# Substitutions in a minibinder against a VgrG/Pvc8 family protein

The binder covers an exposed β-strand edge on its target, together with the adjoining N-terminal segment and a largely nonpolar patch of loops. The target is a contractile injection system protein of the VgrG/Pvc8 family from Burkholderiaceae, possibly a single domain of it.

Target sequence: MVLPSQAYEVKLAPHPAPFSVLQFEGDEGVSRLYRYDIQFTSPAADIPMDQVLGRPAKFVIDPIDPNAAYLIKMFGENAAKFSEMPPARTVHGIVTQFDQLDTSADETRYRLLIEPRIADLARTVTSRLFQKQSAQEIITDTLRHYGYREGVDFRFNLRAQYKRHEYITQYHETTFAFVQRIA

Starting binder, 73 residues: GRRRIRGQKLEEDGILFLIFIIRDDDDDKYNLFVFGFDENGVVLSAVASRDSEEEAEEEALRIIRRFLRLRRR

A model of the two together, with the target as the first chain:
Amino acid sequence: MVLPSQAYEVKLAPHPAPFSVLQFEGDEGVSRLYRYDIQFTSPAADIPMDQVLGRPAKFVIDPIDPNAAYLIKMFGENAAKFSEMPPARTVHGIVTQFDQLDTSADETRYRLLIEPRIADLARTVTSRLFQKQSAQEIITDTLRHYGYREGVDFRFNLRAQYKRHEYITQYHETTFAFVQRIA
Amino acid sequence: GRRRIRGQKLEEDGILFLIFIIRDDDDDKYNLFVFGFDENGVVLSAVASRDSEEEAEEEALRIIRRFLRLRRR
């Protein structure tokens, strides 16, 4: 049996091991624009902000399997109540805020905010012109410019046909709105 | 479709407690899950629903305090 100390952990890109999460608050939606406010502790004091802020982070929520045989055996009919537990999930995002809260003799408490990388697309307003390209090509090139990889971070419907346009224009709009509009 | 989720971890008497509080937009209740683990496995598991996040948090702490009180006997 895997011990639940891993139930919520956060992994910060420069560090070799995940941190145990003390508490967190998260909002999720159909829009994929999630936010997770996470507090964790570490024996490391003074984690440098430039090693964390703006860099990738992974937040793992791995709740107990409500159908595990040992829960059913141990708790009987009460085990069924765990069917409302959220599924296990891993959140990948970028650290957009990082704070040192408290330092004691043994540990330091930190707070960070994780948001999806795509949130930058919602904040970028620009104008661009594309000639003799399909929407698929434009979206692919745009997402690659922001560091996304086809087949890993996004996919297109393989059965769809994408016609080439004489021109497509992004006019003083967020890149997120543009991608949604031409898709 | 939005979901609010809150998690909290605390340790007392060698027992690790995990608290989850979850509300989906289509639900008017906050669903609370409390687990307690010692070195041998699960020793506490509880589920409840409350009308507010604050009430759910208070209930989680009540459940833990009651468990610890009974265990110390």
């Amino acid at each position: 049996m895997v011990l639940p100390s891993q139930a919520y952990e956060v992994k910060l890109a420069p560090h070799p091991a995940p941190f145990s999460v003390l508490q967190f608050e998260g909002d999720e939606g159909v829009s994929r624009l999630y936010r997770y406010d996470i507090q964790f502790t570490s024996p490391a004091a003074d984690i440098p902000m430039d090693q964390v802020l703006g860099r990738p982070a992974k937040f793992v929520i791995d709740p107990i399997d409500p159908n595990a045989a040992y829960l059913i055996k141990m708790f009987g009919e009460n085990a069924a109540k765990f069917s409302e537990m959220p599924p296990a999930r891993t959140v990948h995002g970028i650290v957009t805020q990082f704070d040192q809260l408290d330092t004691s003799a043994d540990e330091t408490r930190y707070r960070l905010l994780i948001e999806p990388r795509i949130a930058d697309l919602a904040r970028t307003v620009t104008s661009r012109l594309f000639q003799k390209q399909s929407a698929q090509e434009i979206i692919t090139d745009t997402l690659r410019h922001y560091g996304y990889r086809e087949g890993v971070d996004f996919r297109f419907n393989l059965r769809a046909q994408y016609k080439r346009h004489e021109y497509i224009t992004q006019y003083h709009e967020t890149t997120f709105a543009f991608v949604q509009r031409i898709a | 479709g939005r979901r609010r989720i809150r998690g909290q971890k605390l340790e007392e008497d060698g027992i690790l407690f995990l608290i989850f509080i979850i509300r989906d937009d289509d639900d008017d209740k906050y669903n609370l899950f409390v687990f307690g683990f010692d070195e041998n496995g699960v020793v506490l598991s509880a589920v409840a629903s409350r009308d507010s996040e604050e009430e759910a948090e208070e209930e989680a702490l009540r459940i833990i305090r009651r468990f610890l009180r009974l265990r110390r006997r």

The binder's first strand pairs with the backbone of target L22, F24, G26 and E28, while its other three strands face the N-terminal segment and loops. All structures and effects on binding come from computational prediction, not measurement. Each variant is built on the current lead, initially the starting design, and compared with it. Residues belong to the binder unless marked as the target's.

## 1. I5T+G7I+V47S

I5T+G7I+V47S is predicted to bind worse and is dropped. In the current lead, I5 and G7 pair with the target strand, I5 also rests against target F24, and V47 in strand 4 meets target K81 and F82. The variant cannot be placed reliably, so lost nonpolar contact and crowding at position 7 are only possible causes.

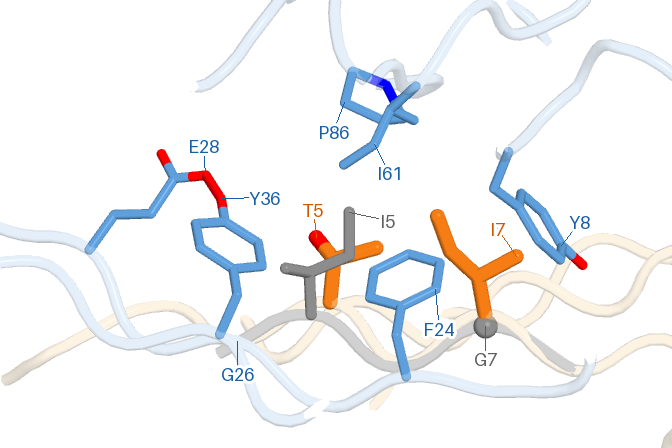
I5T+G7I overlaid on the earlier pose near target F24 and G26, with old side chains gray, new ones orange and target residues blue. Throughout, dashed lines are the polar contacts of just the one model drawn; some don't hold up in repeat predictions, and the text doesn't count them.

## 2. L18N+F33W

Predicted affinity rises with L18N+F33W, which becomes the current lead. In strand 2, N18 replaces leucine's packing against target A7 and Y8 with a hydrogen bond to that tyrosine. In strand 3, W33 keeps contact with target E84 and M85, trades target F82 for P86, and hydrogen-bonds to the target E84 backbone, which a phenyl ring cannot do. Either substitution could carry the gain.

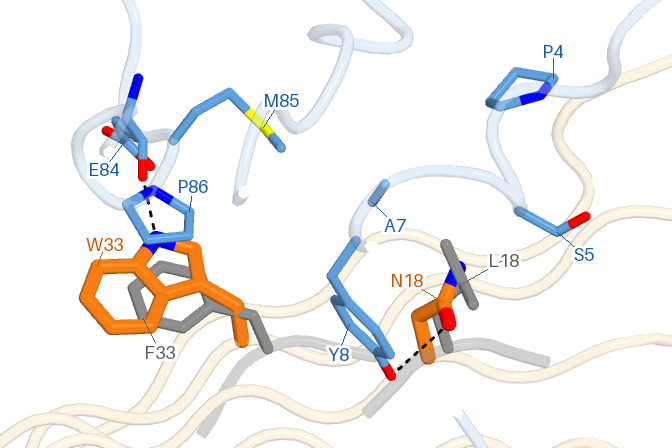
L18N+F33W beside target A7, Y8, E84, M85 and P86.

## 3. N18I+W33M

N18I+W33M comes out far behind in the prediction. Both new side chains lack the hydrogen-bonding groups that reach target Y8 and E84, and methionine offers no broad ring for packing. These losses plausibly contribute, though no dependable binding geometry emerges.

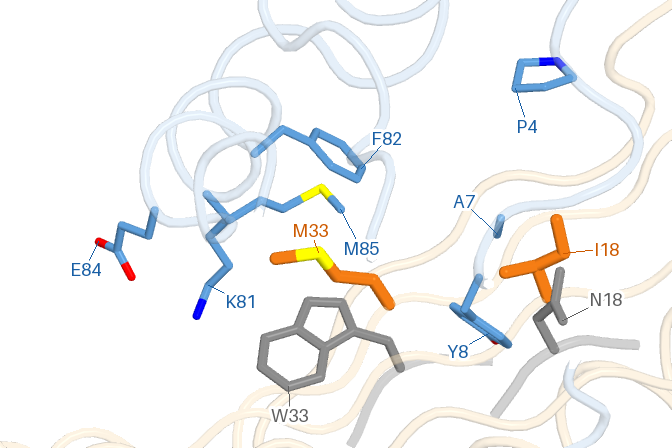
N18I+W33M with target Y8, E84 and M85.

## 4. N18W

N18W alone is predicted to be damaging. Tryptophan lies against target Y8 without asparagine's hydrogen bond, and the bond from the Q8 backbone to that tyrosine also disappears, as does the salt bridge from R4 to target D27. This suggests that a compact polar group suits position 18 better than bulk.

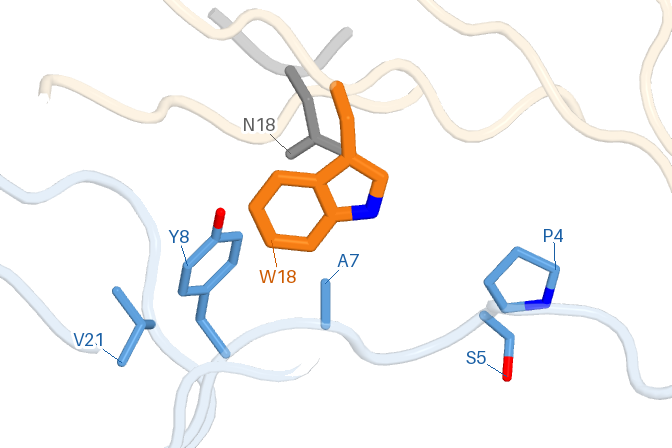
N18W next to target A7 and Y8.

## 5. G1T+R6W+K9F

With G1T+R6W+K9F, predicted affinity falls sharply. In the current lead, G1 only grazes the target, R6 lies against target E25, and K9 hydrogen-bonds to target S20 while packing against target Y8 and L22. Phenylalanine cannot supply that side-chain bond, but the variant's placement is too uncertain to assign a cause.

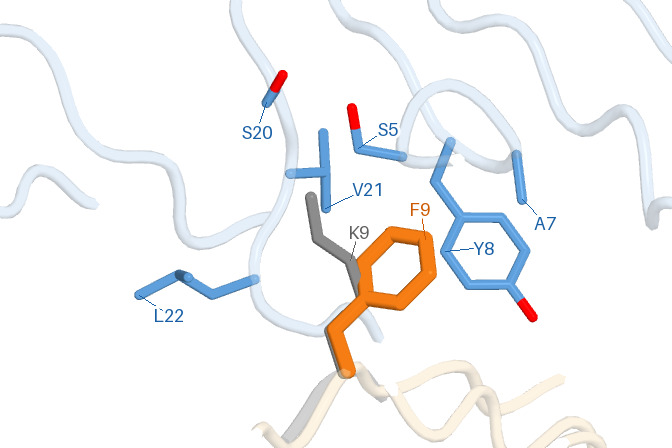
K9F among target Y8, S20 and L22.

## 6. R4E+R6E+V42L

R4E+R6E+V42L is predicted to bind far worse. R4 forms salt bridges with target E25 and D27, R6 also contacts target E25, and the loop residue V42 touches target P66. No reliable complex is obtained for the variant. Repulsion between the new glutamates and the acidic target strand is a reasonable inference, although V42L is not separated from it.

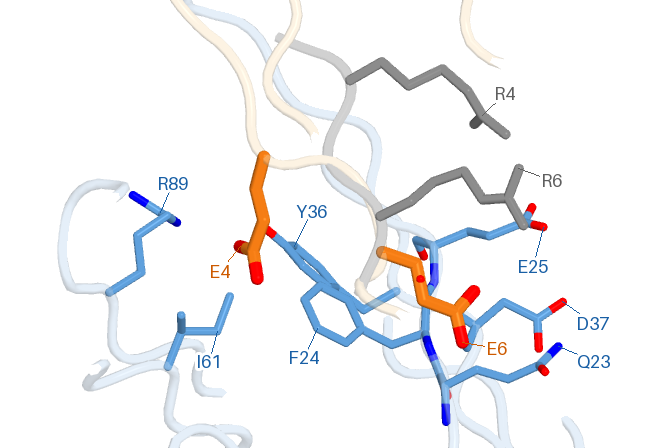
R4E+R6E overlaid on the earlier pose near target Q23, F24 and E25.

## 7. N18L+W33Y

The prediction puts N18L+W33Y behind the current lead. L18 again packs against target A7 and Y8, and Y33 meets target F82, E84 and M85, as the original phenylalanine does. Both side-chain hydrogen bonds are lost, and added nonpolar contacts from F35 and F37 apparently do not compensate.

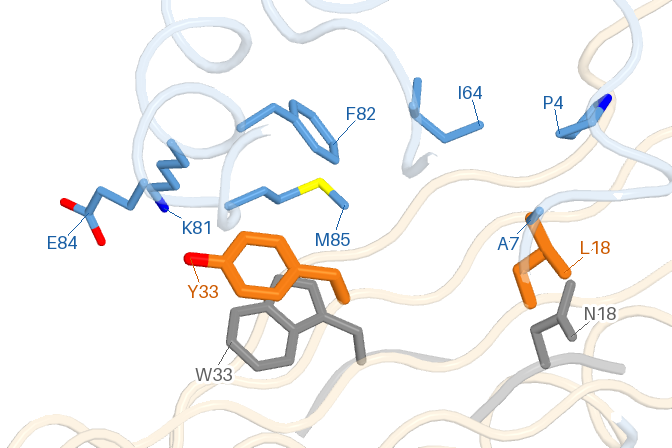
N18L+W33Y with target A7, F82, E84 and M85.

## 8. S45A

S45A is predicted to be advantageous and is carried forward. Serine in strand 4 only brushes target P66, whereas alanine packs against target F75 and F82. Nearby, F35 gains contact with target I64. Removing a hydroxyl probably lets this face of the sheet settle against the nonpolar loops.

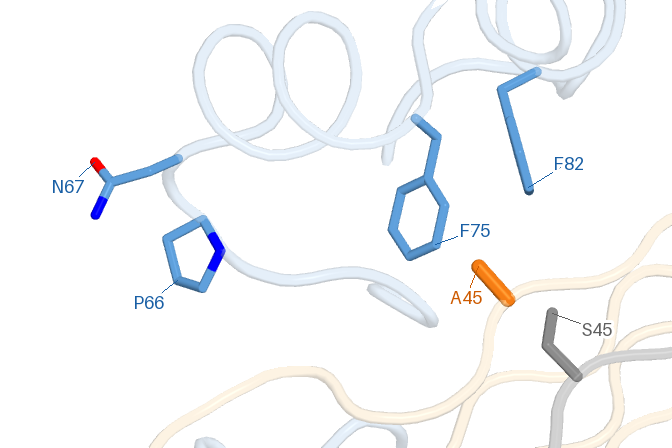
S45A near target P66, F75 and F82.

## 9. F20L+G36A+F37Y

F20L+G36A+F37Y comes out ahead in the prediction and becomes the current lead. F20 in strand 2 reaches target Y8, F24, I61, P63 and M85, of which leucine retains only P63. In strand 3, Y37 keeps target P4 but loses target I64, and position 36 makes no lasting contact before or after. R2 gains a salt bridge to target D27 as R4 loses one to target E25. These contacts do not explain the improvement.

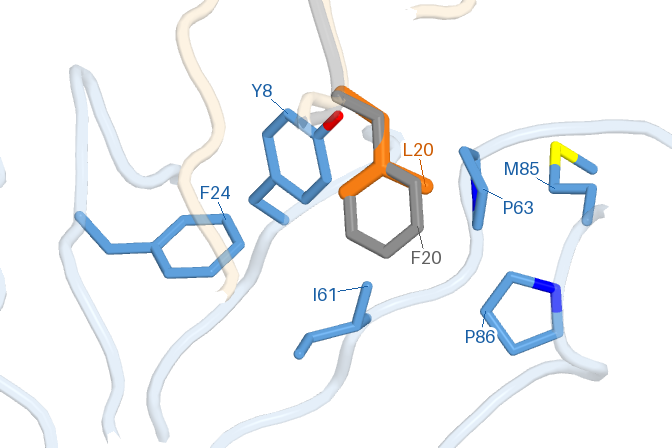
F20L among target Y8, F24, I61, P63 and M85.

## 10. L16V+D27R+S49D

Predicted affinity is essentially unchanged by L16V+D27R+S49D, and the variant is not adopted. All three positions are peripheral. L16 and S49 give up glancing contacts with target Q6 and K81, respectively, while the new loop arginine scarcely reaches target E84.

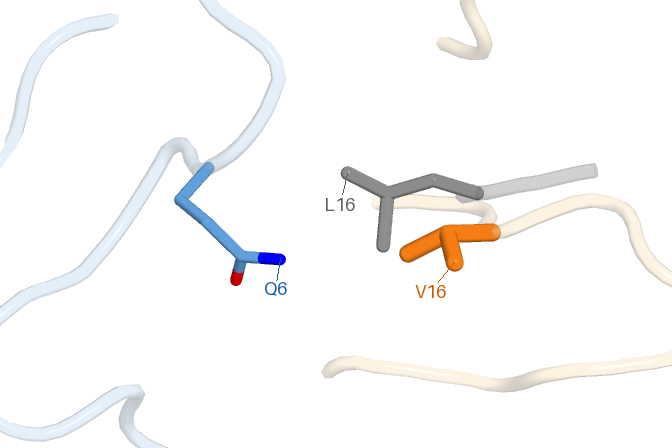
L16V beside target Q6.

## 11. K9R+Y37F+A45V

K9R+Y37F+A45V lowers predicted affinity. R9 preserves the bonds to target S20 and L22 but exchanges target Q6 for the target V21 backbone. Without its hydroxyl, residue 37 moves from target P4 to D65, while V45 touches target F82 as well as F75. No single change clearly accounts for the decline.

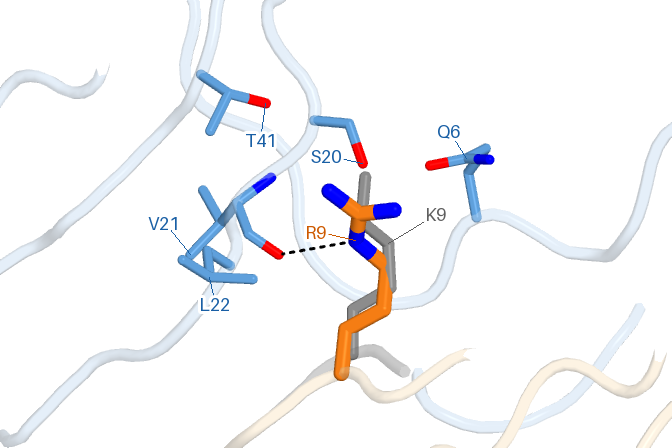
K9R with target Q6, S20, V21 and L22.

## 12. G7D

G7D is predicted to be severely damaging. G7 sits within the paired stretch of strand 1, bonded to the backbone of target F24, and the variant has no trustworthy docked arrangement. A side chain here probably crowds the pairing, which would also fit the variant containing G7I. Burying a charge may add to the cost.

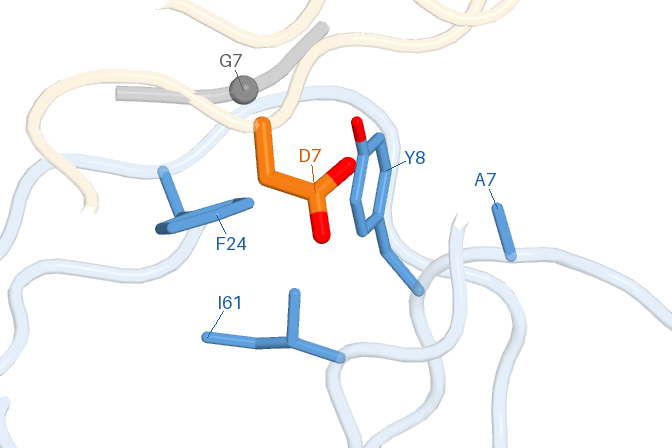
G7D overlaid on the earlier pose near target Y8, F24 and I61.

## 13. G1S+Q8E+K9R

G1S+Q8E+K9R is predicted to be tolerated without benefit, so the current lead stays. S1 adds a backbone hydrogen bond to target V30, E8 lies against target Q23 as glutamine does, and R9 repeats its contacts from variant 11. This hints that Y37F or A45V lies behind that earlier decline, although compensation here is possible.

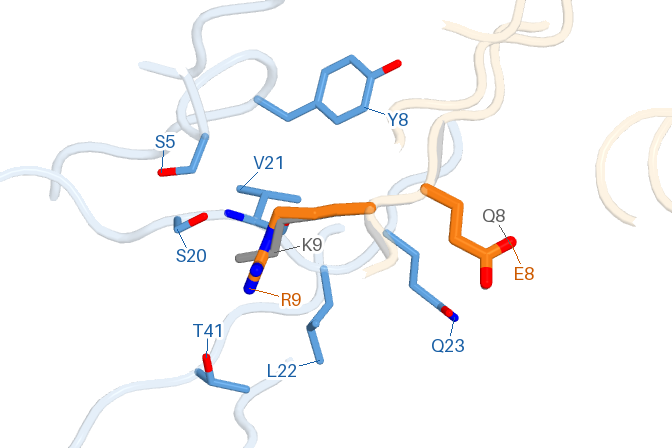
Q8E+K9R beside target S20, V21, L22 and Q23.

## 14. R6H+N18D+A46E

R6H+N18D+A46E is predicted to bind better, and all three substitutions are kept. N18 by this stage only packs against target A7. The binder now shifts, and D18 hydrogen-bonds to target Q6, Y8 and the A7 backbone, while W33 regains its bond to the target E84 backbone. H6 retains arginine's contact with target E25, and position 46 loses a marginal one with target F82. The short carboxylate at position 18, a good hydrogen-bond acceptor, is the likeliest contributor but is not tested alone.

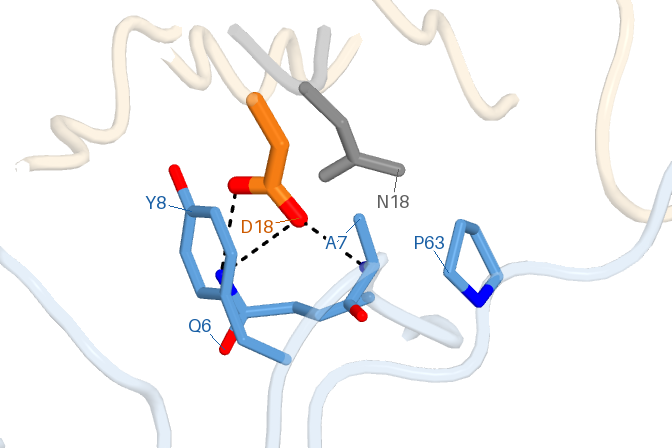
N18D among target Q6, A7, Y8 and P63.

## 15. I19L+F35S+V42I

Predicted affinity falls with I19L+F35S+V42I. L19 preserves the backbone bond to target Y8, and I42 still meets target I64 and P66. F35 in strand 3 spans target A7, P63, M85 and P86, whereas serine hardly reaches target P63. Loss of the ring from this nonpolar patch is the most plausible cause.

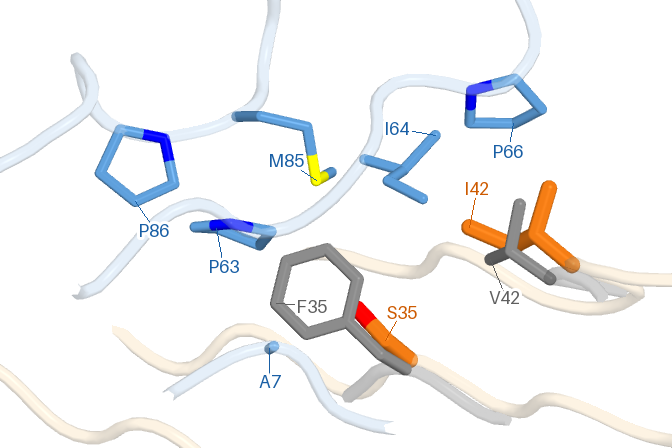
F35S+V42I with target A7, P63, I64, P66, M85 and P86.

## 16. K9R+D18L+Y37F

K9R+D18L+Y37F comes out behind in the prediction and is not kept. The binder shifts, with R9 still bonded to target S20 and L22. L18 packs against target A7 and P63 in place of aspartate's hydrogen bonds, and F37 trades tyrosine's bond to the target A7 backbone for contact with target L3, P4 and I64. Nonpolar contact seems a poor replacement for these bonds, even with R4 regaining its salt bridges.

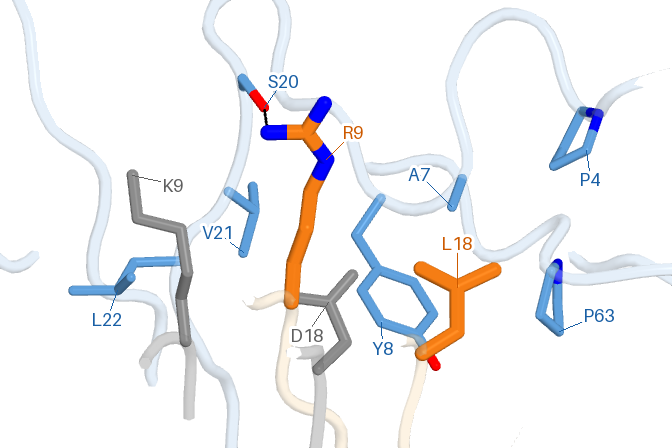
K9R+D18L near target A7, Y8, S20, L22 and P63.

## The final design and what the target favors

The best design is variant 14, which is predicted to bind far better than the start and has a confidently modelled interface. Relative to the start, it carries R6H+L18D+F20L+F33W+G36A+F37Y+S45A+A46E.

Final sequence: GRRRIHGQKLEEDGILFDILIIRDDDDDKYNLWVFAYDENGVVLAEVASRDSEEEAEEEALRIIRRFLRLRRR

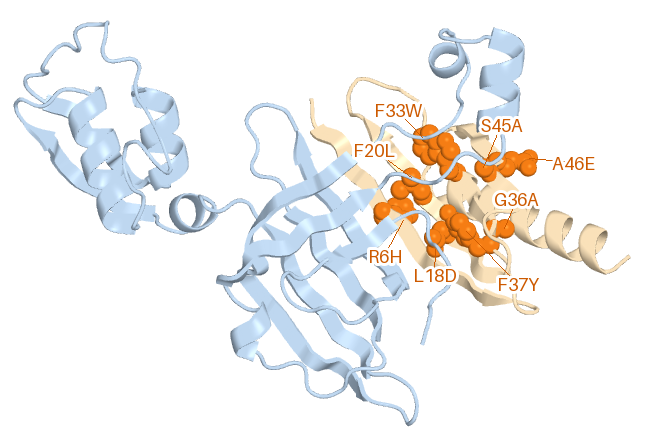
The whole final complex, with the target pale blue, the binder pale orange and side chains that differ from the start as orange spheres.

The predictions favor a first strand paired with the target's edge through the backbones of R3, I5, G7 and K9. Glycine suits position 7, a nonpolar residue at 5 covers target F24, and lysine, or possibly arginine, at 9 reaches target S20. Basic or neutral side chains appear preferable opposite target E25 and D27.

At the target's N-terminal segment, the favored designs offer hydrogen bonds from a short polar residue at 18, best represented by aspartate, and from tyrosine at 37. Over the loops, they place tryptophan at 33, phenylalanine at 35 and alanine at 45.

The predictions argue against a side chain at 7, glutamates at 4 and 6, large nonpolar residues at 18, and loss of the rings at 33 and 35. Only G7D, N18W and S45A are tested singly, so the other preferences are inferred from combined substitutions.